# Fitting a nanobody to RNA-binding protein 12

How does a protein grip a surface where acidic helices flank a loop bearing tyrosines and exposed backbone? Carboxylates and backbone groups need polar partners once they lose contact with water, while aromatic rings suit nonpolar cover. This site lies on the RRM domain of RNA-binding protein 12 from Pongo abelii.

Target sequence: GPTVIKVQNMPFTVSIDEILDFFYGYQVIPGSVCLKYNEKGMPTGEAMVAFESRDEATAAVIDLNDRPIGSRKVNLY

Starting nanobody: EVQLVESGGGLVQPGGSLRLSCAASGFTFEEIPTSWVRQAPGKGLEWIGRIYIKGIIIYNPSLKSLVTISRDNSKNTLYLQMNSLRAEDTATYYCARGSRILFYGSDGFDIWGQGTTVTVSS

Predicted starting complex, target first:
Amino acid sequence: GPTVIKVQNMPFTVSIDEILDFFYGYQVIPGSVCLKYNEKGMPTGEAMVAFESRDEATAAVIDLNDRPIGSRKVNLY
Amino acid sequence: EVQLVESGGGLVQPGGSLRLSCAASGFTFEEIPTSWVRQAPGKGLEWIGRIYIKGIIIYNPSLKSLVTISRDNSKNTLYLQMNSLRAEDTATYYCARGSRILFYGSDGFDIWGQGTTVTVSS
């Protein structure tokens, strides 16, 4: 079943398109990217992203952890 | 120019084995995940499996016992080994490079090969 991972340390200005480009070739469920905001409505640099299965999510974490979006190395878990 | 070229198809008897090849140019299989996909005559596309950048392979569970995906980075070539072939495995087999979109037919891939045809017949 669907598996969600957390994405951290993205630029506060990140767009959905940039997140989808980061995961290019990986099986992100369409529409599943959910950017996180704090209580003041400001971006936290975090998102939740869903994959079709645990195995797909694991492949993405292994392959893409510490790769950059912009100048920032992104953490996946 | 980015290209994928499949080869190795042909006529095989039921119970036989066949290895298909997919040669890449313009990129390496260590840069973008790539899949094997097949289409039987008159049917929709069926995903077989995918190899990821660091070599993780994920198979369609219904085909997992039939197939093995591998690659040879020195030849920039992806392989599909098929065993215990049956008439229902008759299809055109493609390799296809991934895109942003989750695979639902052809929209999940940005570069396709021309396909190689496998016919399983007694």
């Amino acid at each position: 079943g669907p598996t969600v991972i957390k994405v951290q340390n993205m630029p506060f200005t990140v767009s959905i398109d940039e997140i989808l480009d980061f995961f290019y070739g990986y099986q992100v469920i369409p529409g599943s990217v959910c950017l996180k905001y704090n209580e003041k409505g400001m971006p936290t640099g975090e998102a939740m992203v869903a994959f079709e299965s645990r195995d797909e999510a694991t492949a993405a974490v292994i392959d893409l952890n510490d790769r950059p979006i912009g100048s920032r190395k992104v953490n996946l878990y | 120019e980015v290209q994928l070229v499949e080869s190795g198809g042909g006529l095989v008897q039921p119970g036989g084995s066949l290895r298909l090849s997919c040669a890449a140019s313009g990129f390496t299989f260590e840069e973008i995940p790539t899949s094997w996909v097949r289409q039987a005559p008159g049917k929709g596309l069926e995903w077989i499996g995918r190899i990821y950048i660091k070599g993780i392979i994920i198979y369609n569970p219904s085909l997992k016992s039939l197939v093995t995906i591998s690659r040879d980075n020195s030849k920039n070539t992806l392989y599909l080994q098929m065993n215990s072939l049956r008439a229902e495995d008759t299809a055109t087999y493609y390799c296809a490079r991934g895109s942003r979109i989750l695979f639902y037919g052809s929209d999940g891939f940005d570069i396709w090969g021309q396909g190689t045809t496998v016919t399983v017949s007694s």

All structures and binding effects here are computed rather than measured, and may be mistaken. Numbering is sequential along each chain, with no antibody scheme. Each design makes substitutions in the running best binder and is compared with it.

## I56V

Problem: Binder Ile56, in CDR2, rests against target Ala59 and Ile62. What does the shorter valine do?

Solution: Predicted binding is about the same, so isoleucine stays. Valine touches only target Ala59, while binder Lys54 picks up target Ile62, perhaps compensating.

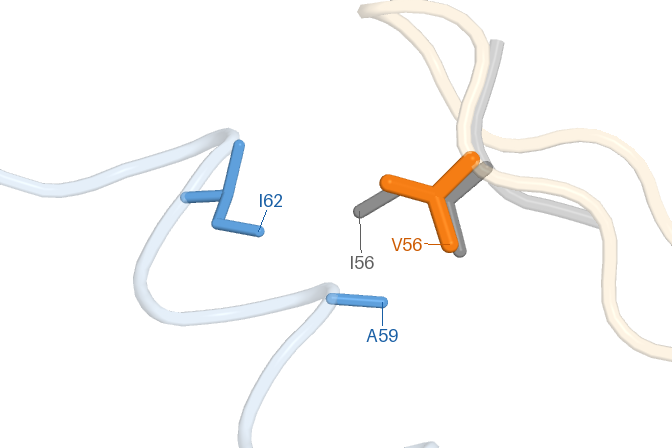
I56V beside target Ala59 and Ile62, with the old side chain gray, the new one orange and target residues blue. Throughout, dashed lines are the polar contacts of just the one model drawn; the discussion ignores those that don't recur across predictions.

## R100N

Problem: Binder Arg100, in CDR3, forms salt bridges with target Asp17 and Asp21 and touches Leu20 and Tyr24. How does neutral asparagine compare?

Solution: The design is predicted to bind about equally well, and arginine stays. Asparagine hydrogen-bonds to target Asp21 and still touches Tyr24, suggesting that the charge is dispensable.

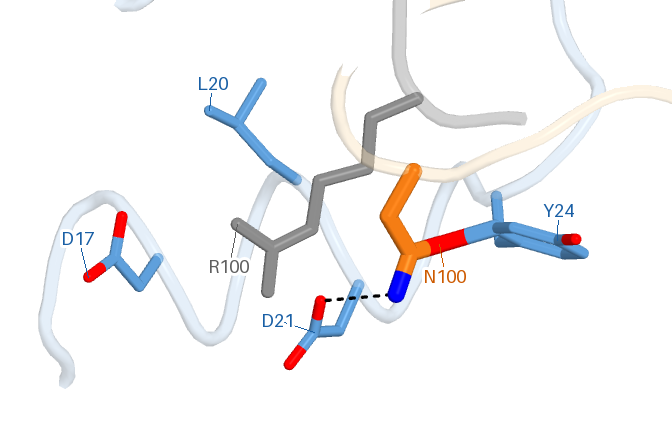
R100N with target Asp17, Leu20, Asp21 and Tyr24.

## P33V

Problem: Binder Pro33, in CDR1, lies against target Gly25 and Tyr26. What happens with valine?

Solution: This design is predicted to bind worse, so proline remains. The complex cannot be modelled reliably, but proline's rigid ring may help shape CDR1 against the target loop.

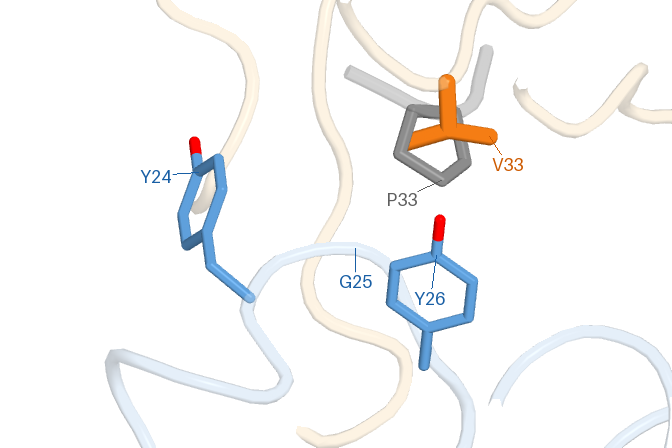
P33V near target Tyr24, Gly25 and Tyr26.

## F103Y

Problem: Binder Phe103, in CDR3, has no consistent target contact. What does adding a hydroxyl do?

Solution: With tyrosine the nanobody is predicted to bind better, and F103Y is carried forward. Its backbone hydrogen-bonds to target Gln27. Since that bond does not use the hydroxyl, the effect may come through loop positioning.

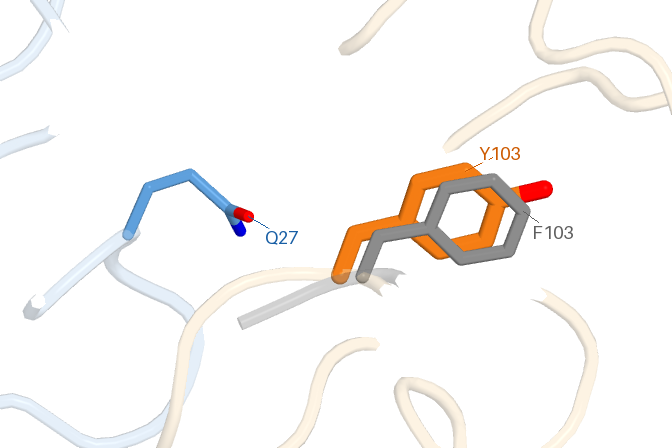
F103Y with target Gln27.

## G98Y and R100G

Problem: In CDR3, binder Gly98 grazes target Tyr24 and Gly25, and binder Arg100 engages target Asp17, Leu20, Asp21 and Tyr24. What if they become tyrosine and glycine?

Solution: The pair is predicted to bind worse and is dropped. The tyrosine touches target Gly25, the glycine finds no lasting partner, and binder Leu102 and Tyr103 release target Gln27. Added bulk, lost contacts or both could be responsible.

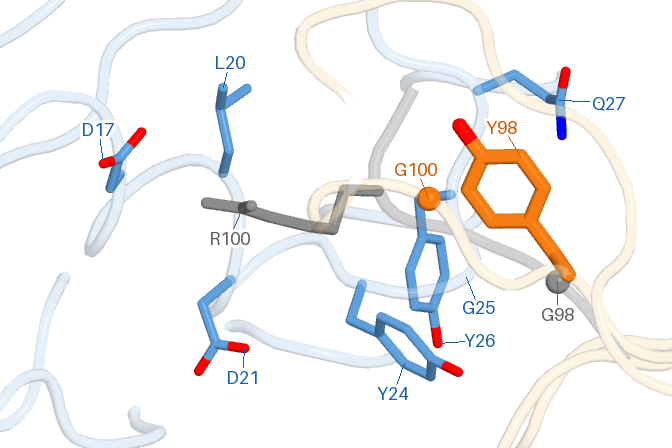
G98Y and R100G near target Asp17, Asp21, Tyr24 and Gly25.

## P33V and I58D

Problem: Binder Pro33 meets target Gly25 and Tyr26, while CDR2's Ile58 lies against target Asp55 and Glu56. How do valine and aspartate fare?

Solution: They give a design predicted to bind far worse, and neither is kept. No dependable placement emerges. P33V is already unfavorable alone, and aspartate beside two target carboxylates plausibly adds repulsion.

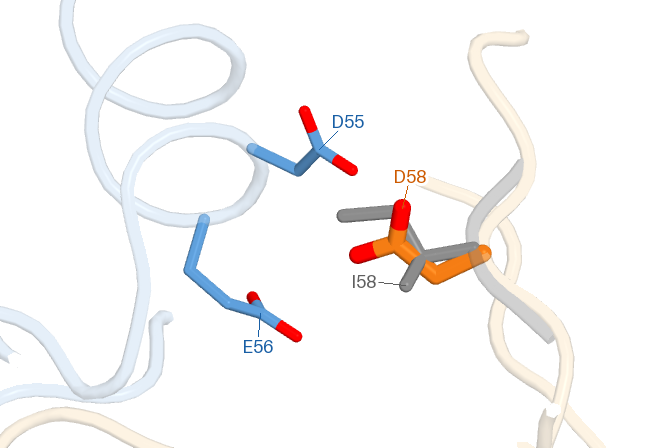
I58D laid onto the earlier design's pose, beside target Asp55 and Glu56.

## G98N and S99G

Problem: Binder Gly98 skims target Tyr24 and Gly25, and binder Ser99 shares a backbone-to-backbone hydrogen bond with target Gly25. What follows from asparagine at 98 and glycine at 99?

Solution: This design is predicted to bind better and becomes the running best. Glycine preserves the backbone bond, and asparagine adds a hydrogen bond to target Gly25's backbone. Binder Ile101 gains target Val28, although CDR3 loses contacts with target Leu20 and Gln27. Satisfying exposed backbone may help, but neither substitution is isolated here.

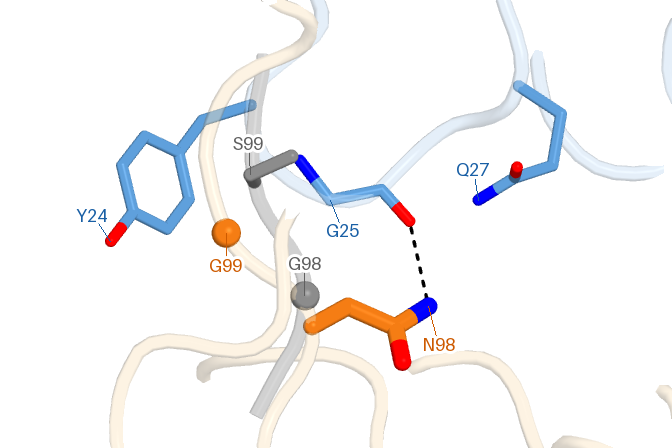
G98N and S99G with target Tyr24, Gly25 and Gln27.

## D110M

Problem: Binder Asp110, in CDR3, hydrogen-bonds to target Tyr24. What does nonpolar methionine change?

Solution: The nanobody is predicted to bind far worse, so aspartate stays. Methionine makes no stable contact, and binder Asn98 and Gly99 lose their hydrogen bonds to target Gly25. The carboxylate probably helps hold CDR3 in register.

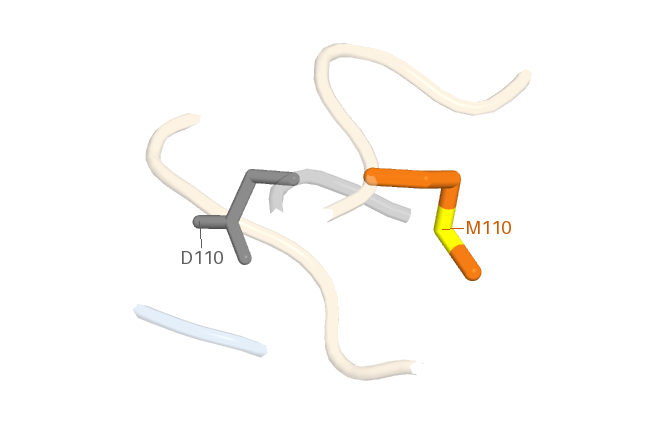
D110M with the old binder laid onto the new pose and no target residue close enough to draw.

## N98L

Problem: Binder Asn98 touches target Gly25 and hydrogen-bonds to its backbone. How does the similarly sized leucine compare?

Solution: The leucine design is predicted to bind worse and is set aside. It touches target Gly25 and Gln27, but its side chain cannot hydrogen-bond, and binder Tyr52 loses target Glu56. Polarity seems more useful here than extra packing.

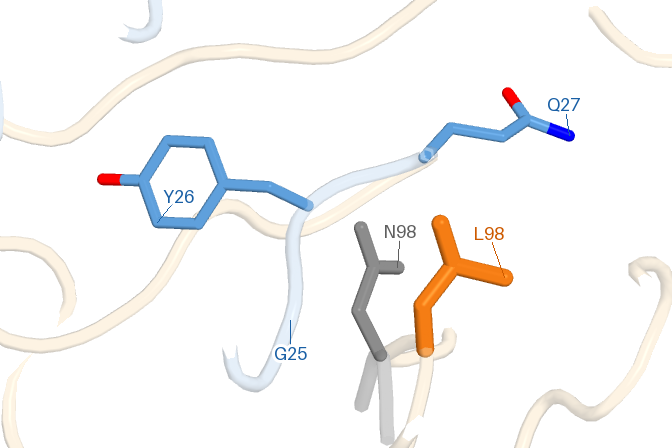
N98L beside target Gly25, Tyr26 and Gln27.

## Y52N and L102D

Problem: Binder Tyr52, in CDR2, contacts target Tyr26, Glu56 and Ala59, hydrogen-bonding to the glutamate. Binder Leu102 brushes target Pro30. What do asparagine and aspartate, respectively, do?

Solution: Predicted to bind far worse, the design is discarded. Its binding geometry is uncertain. Losing a ring that spans the target's loop and helix is a likely cause, though L102D may contribute.

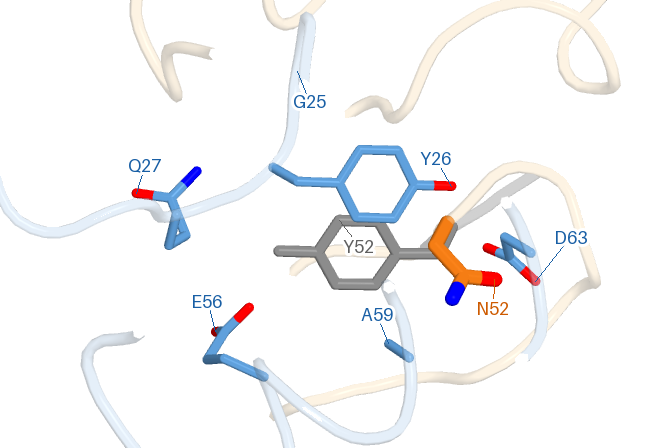
Y52N laid onto the earlier design's pose, near target Tyr26, Glu56 and Ala59.

## I53L and I101R

Problem: Binder Ile53, in CDR2, touches target Asp63 and hydrogen-bonds to it through its own backbone. CDR3's Ile101 contacts target Val28 and Pro30. What about leucine at 53 and arginine at 101?

Solution: The combination is predicted to bind better, and both are kept. Leucine retains the old contacts. Arginine touches target Pro30, hydrogen-bonds to Val28's backbone and forms a salt bridge with Glu52. Binder Lys54 also gains hydrogen bonds to target Ile62 and Asp63. Arginine's reach and charge may explain the gain, but leucine could share the credit.

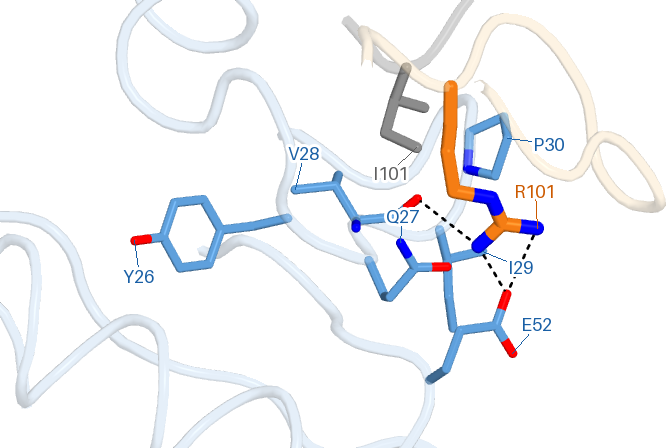
I101R with target Val28, Pro30 and Glu52.

## R101V

Problem: Binder Arg101 engages target Val28, Pro30 and Glu52. What happens when valine replaces it?

Solution: The result is predicted to bind worse, so arginine remains. Valine touches target Val28 and Pro30 without the hydrogen bond or salt bridge, supporting the inference that those polar links matter.

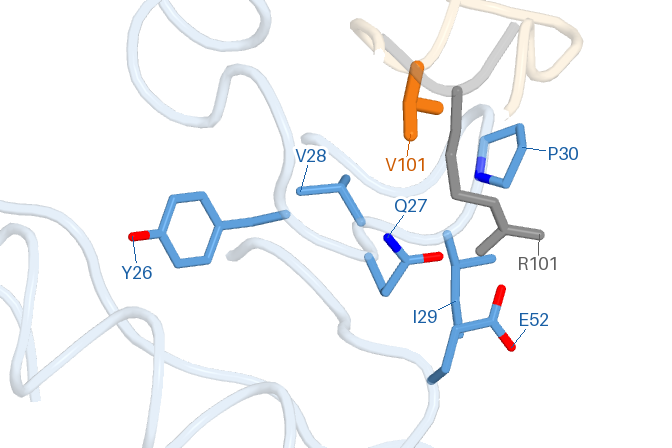
R101V with target Val28, Pro30 and Glu52.

## Y104P

Problem: Binder Tyr104, in CDR3, makes only glancing contact with target Pro30. How does proline behave here?

Solution: With proline the design is predicted to bind better, making it the running best. The new ring settles against target Pro30 and may also stiffen CDR3 in a suitable shape.

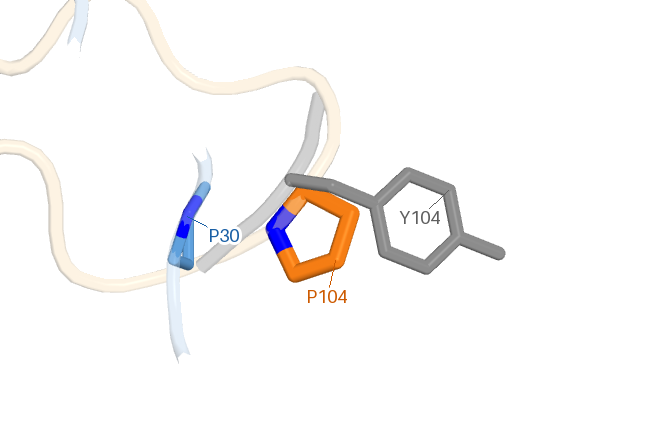
Y104P beside target Pro30.

## E30H and R50K

Problem: Binder Glu30, in CDR1, just reaches target Arg67. CDR2's Arg50 touches target Gln27 and forms a salt bridge with Glu56. What do histidine and lysine, respectively, change?

Solution: This pair is predicted to bind worse and is not kept. Histidine has no persistent contact. Lysine preserves the salt bridge and hydrogen-bonds to target Gly25's backbone, but leaves Gln27, while binder Arg101 loses contacts with target Gln27 and Val28. Charge alone may not suffice at 50, though E30H could also matter.

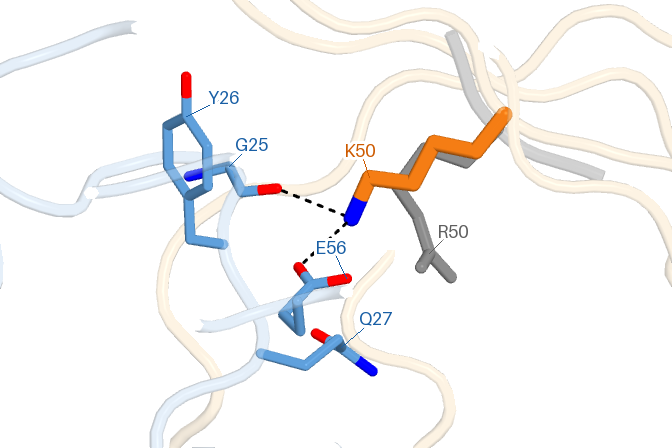
R50K near target Gly25, Gln27 and Glu56.

## G99V and Y103T

Problem: Binder Gly99 bonds backbone to backbone with target Gly25, and binder Tyr103 now grazes target Pro30. How do valine and threonine fare?

Solution: Their design is predicted to bind far worse, leaving the running best unchanged. Both positions keep their contacts, so these do not explain the result. Binder Arg101 loses some contacts with target Gln27, Val28 and Glu52, suggesting that either branched side chain may distort CDR3.

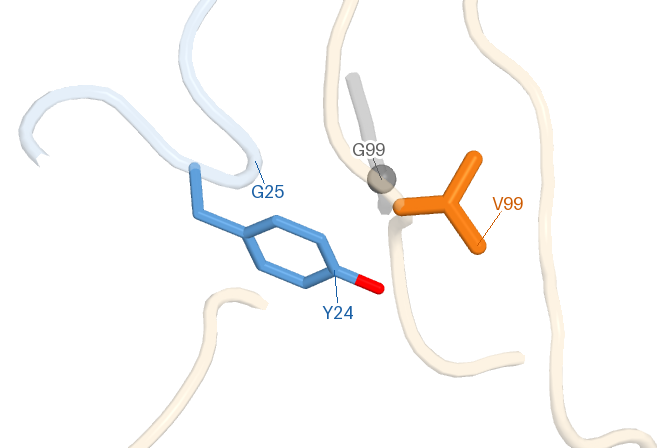
G99V beside target Tyr24 and Gly25.

## P33N and R50Y

Problem: Binder Pro33 covers target Gly25 and Tyr26, and binder Arg50 meets target Gln27 and Glu56. What if they become asparagine and tyrosine?

Solution: The nanobody is predicted to bind far worse, and both substitutions are dropped. Without a trustworthy modelled complex, the cause is uncertain: losing the proline ring, the salt bridge or both could explain it.

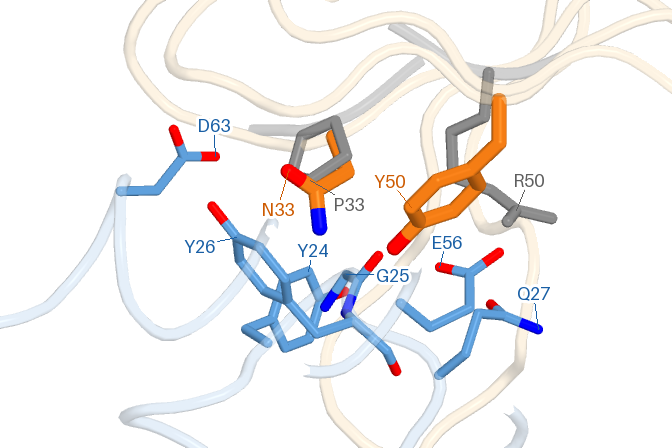
P33N and R50Y laid onto the earlier design's pose, near target Gly25, Tyr26, Gln27 and Glu56.

## The resulting nanobody

The overall best design carries I53L, G98N, S99G, I101R, F103Y and Y104P. It is predicted to bind far better than the start, with a confidently modelled interface.

Final sequence: EVQLVESGGGLVQPGGSLRLSCAASGFTFEEIPTSWVRQAPGKGLEWIGRIYLKGIIIYNPSLKSLVTISRDNSKNTLYLQMNSLRAEDTATYYCARNGRRLYPGSDGFDIWGQGTTVTVSS

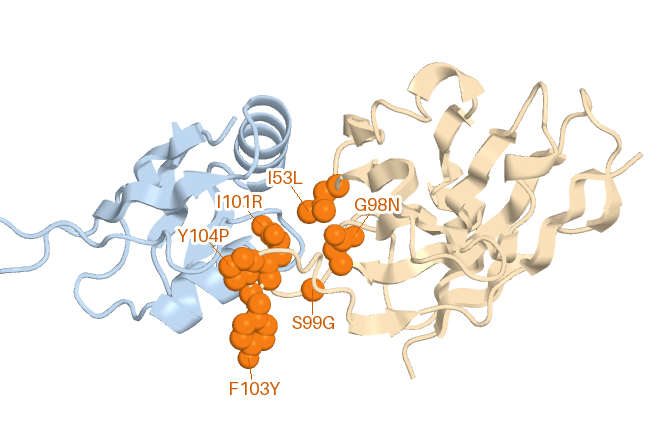
The final complex, with the target pale blue, the binder pale orange and side chains that differ from the start as orange spheres.

## What this target wants

Along the target's Tyr24 to Tyr26 stretch, the predictions favor cover from binder Ile32 and Pro33, with binder Asp110 accepting a hydrogen bond from target Tyr24. They also favor a small polar side chain at binder 98 beside glycine at 99, although Asn98's hydrogen bond is absent from the final model.

On the acidic helix, they favor keeping binder Arg50 and Tyr52 against target Glu56, while the binder backbone at 53 and 54 meets target Asp63. In CDR3, they favor Arg101 reaching target Glu52, Pro104 against target Pro30, and tyrosine at 103. Binder position 56 tolerates valine, and 100 tolerates asparagine.

The predictions disfavor nonpolar replacements for binder Asn98, Arg101 or Asp110, and valine at 33. Less certainly, because the evidence comes from paired substitutions, they argue against an acid at binder 58, a smaller side chain at 52, and branched side chains at 99 or 103.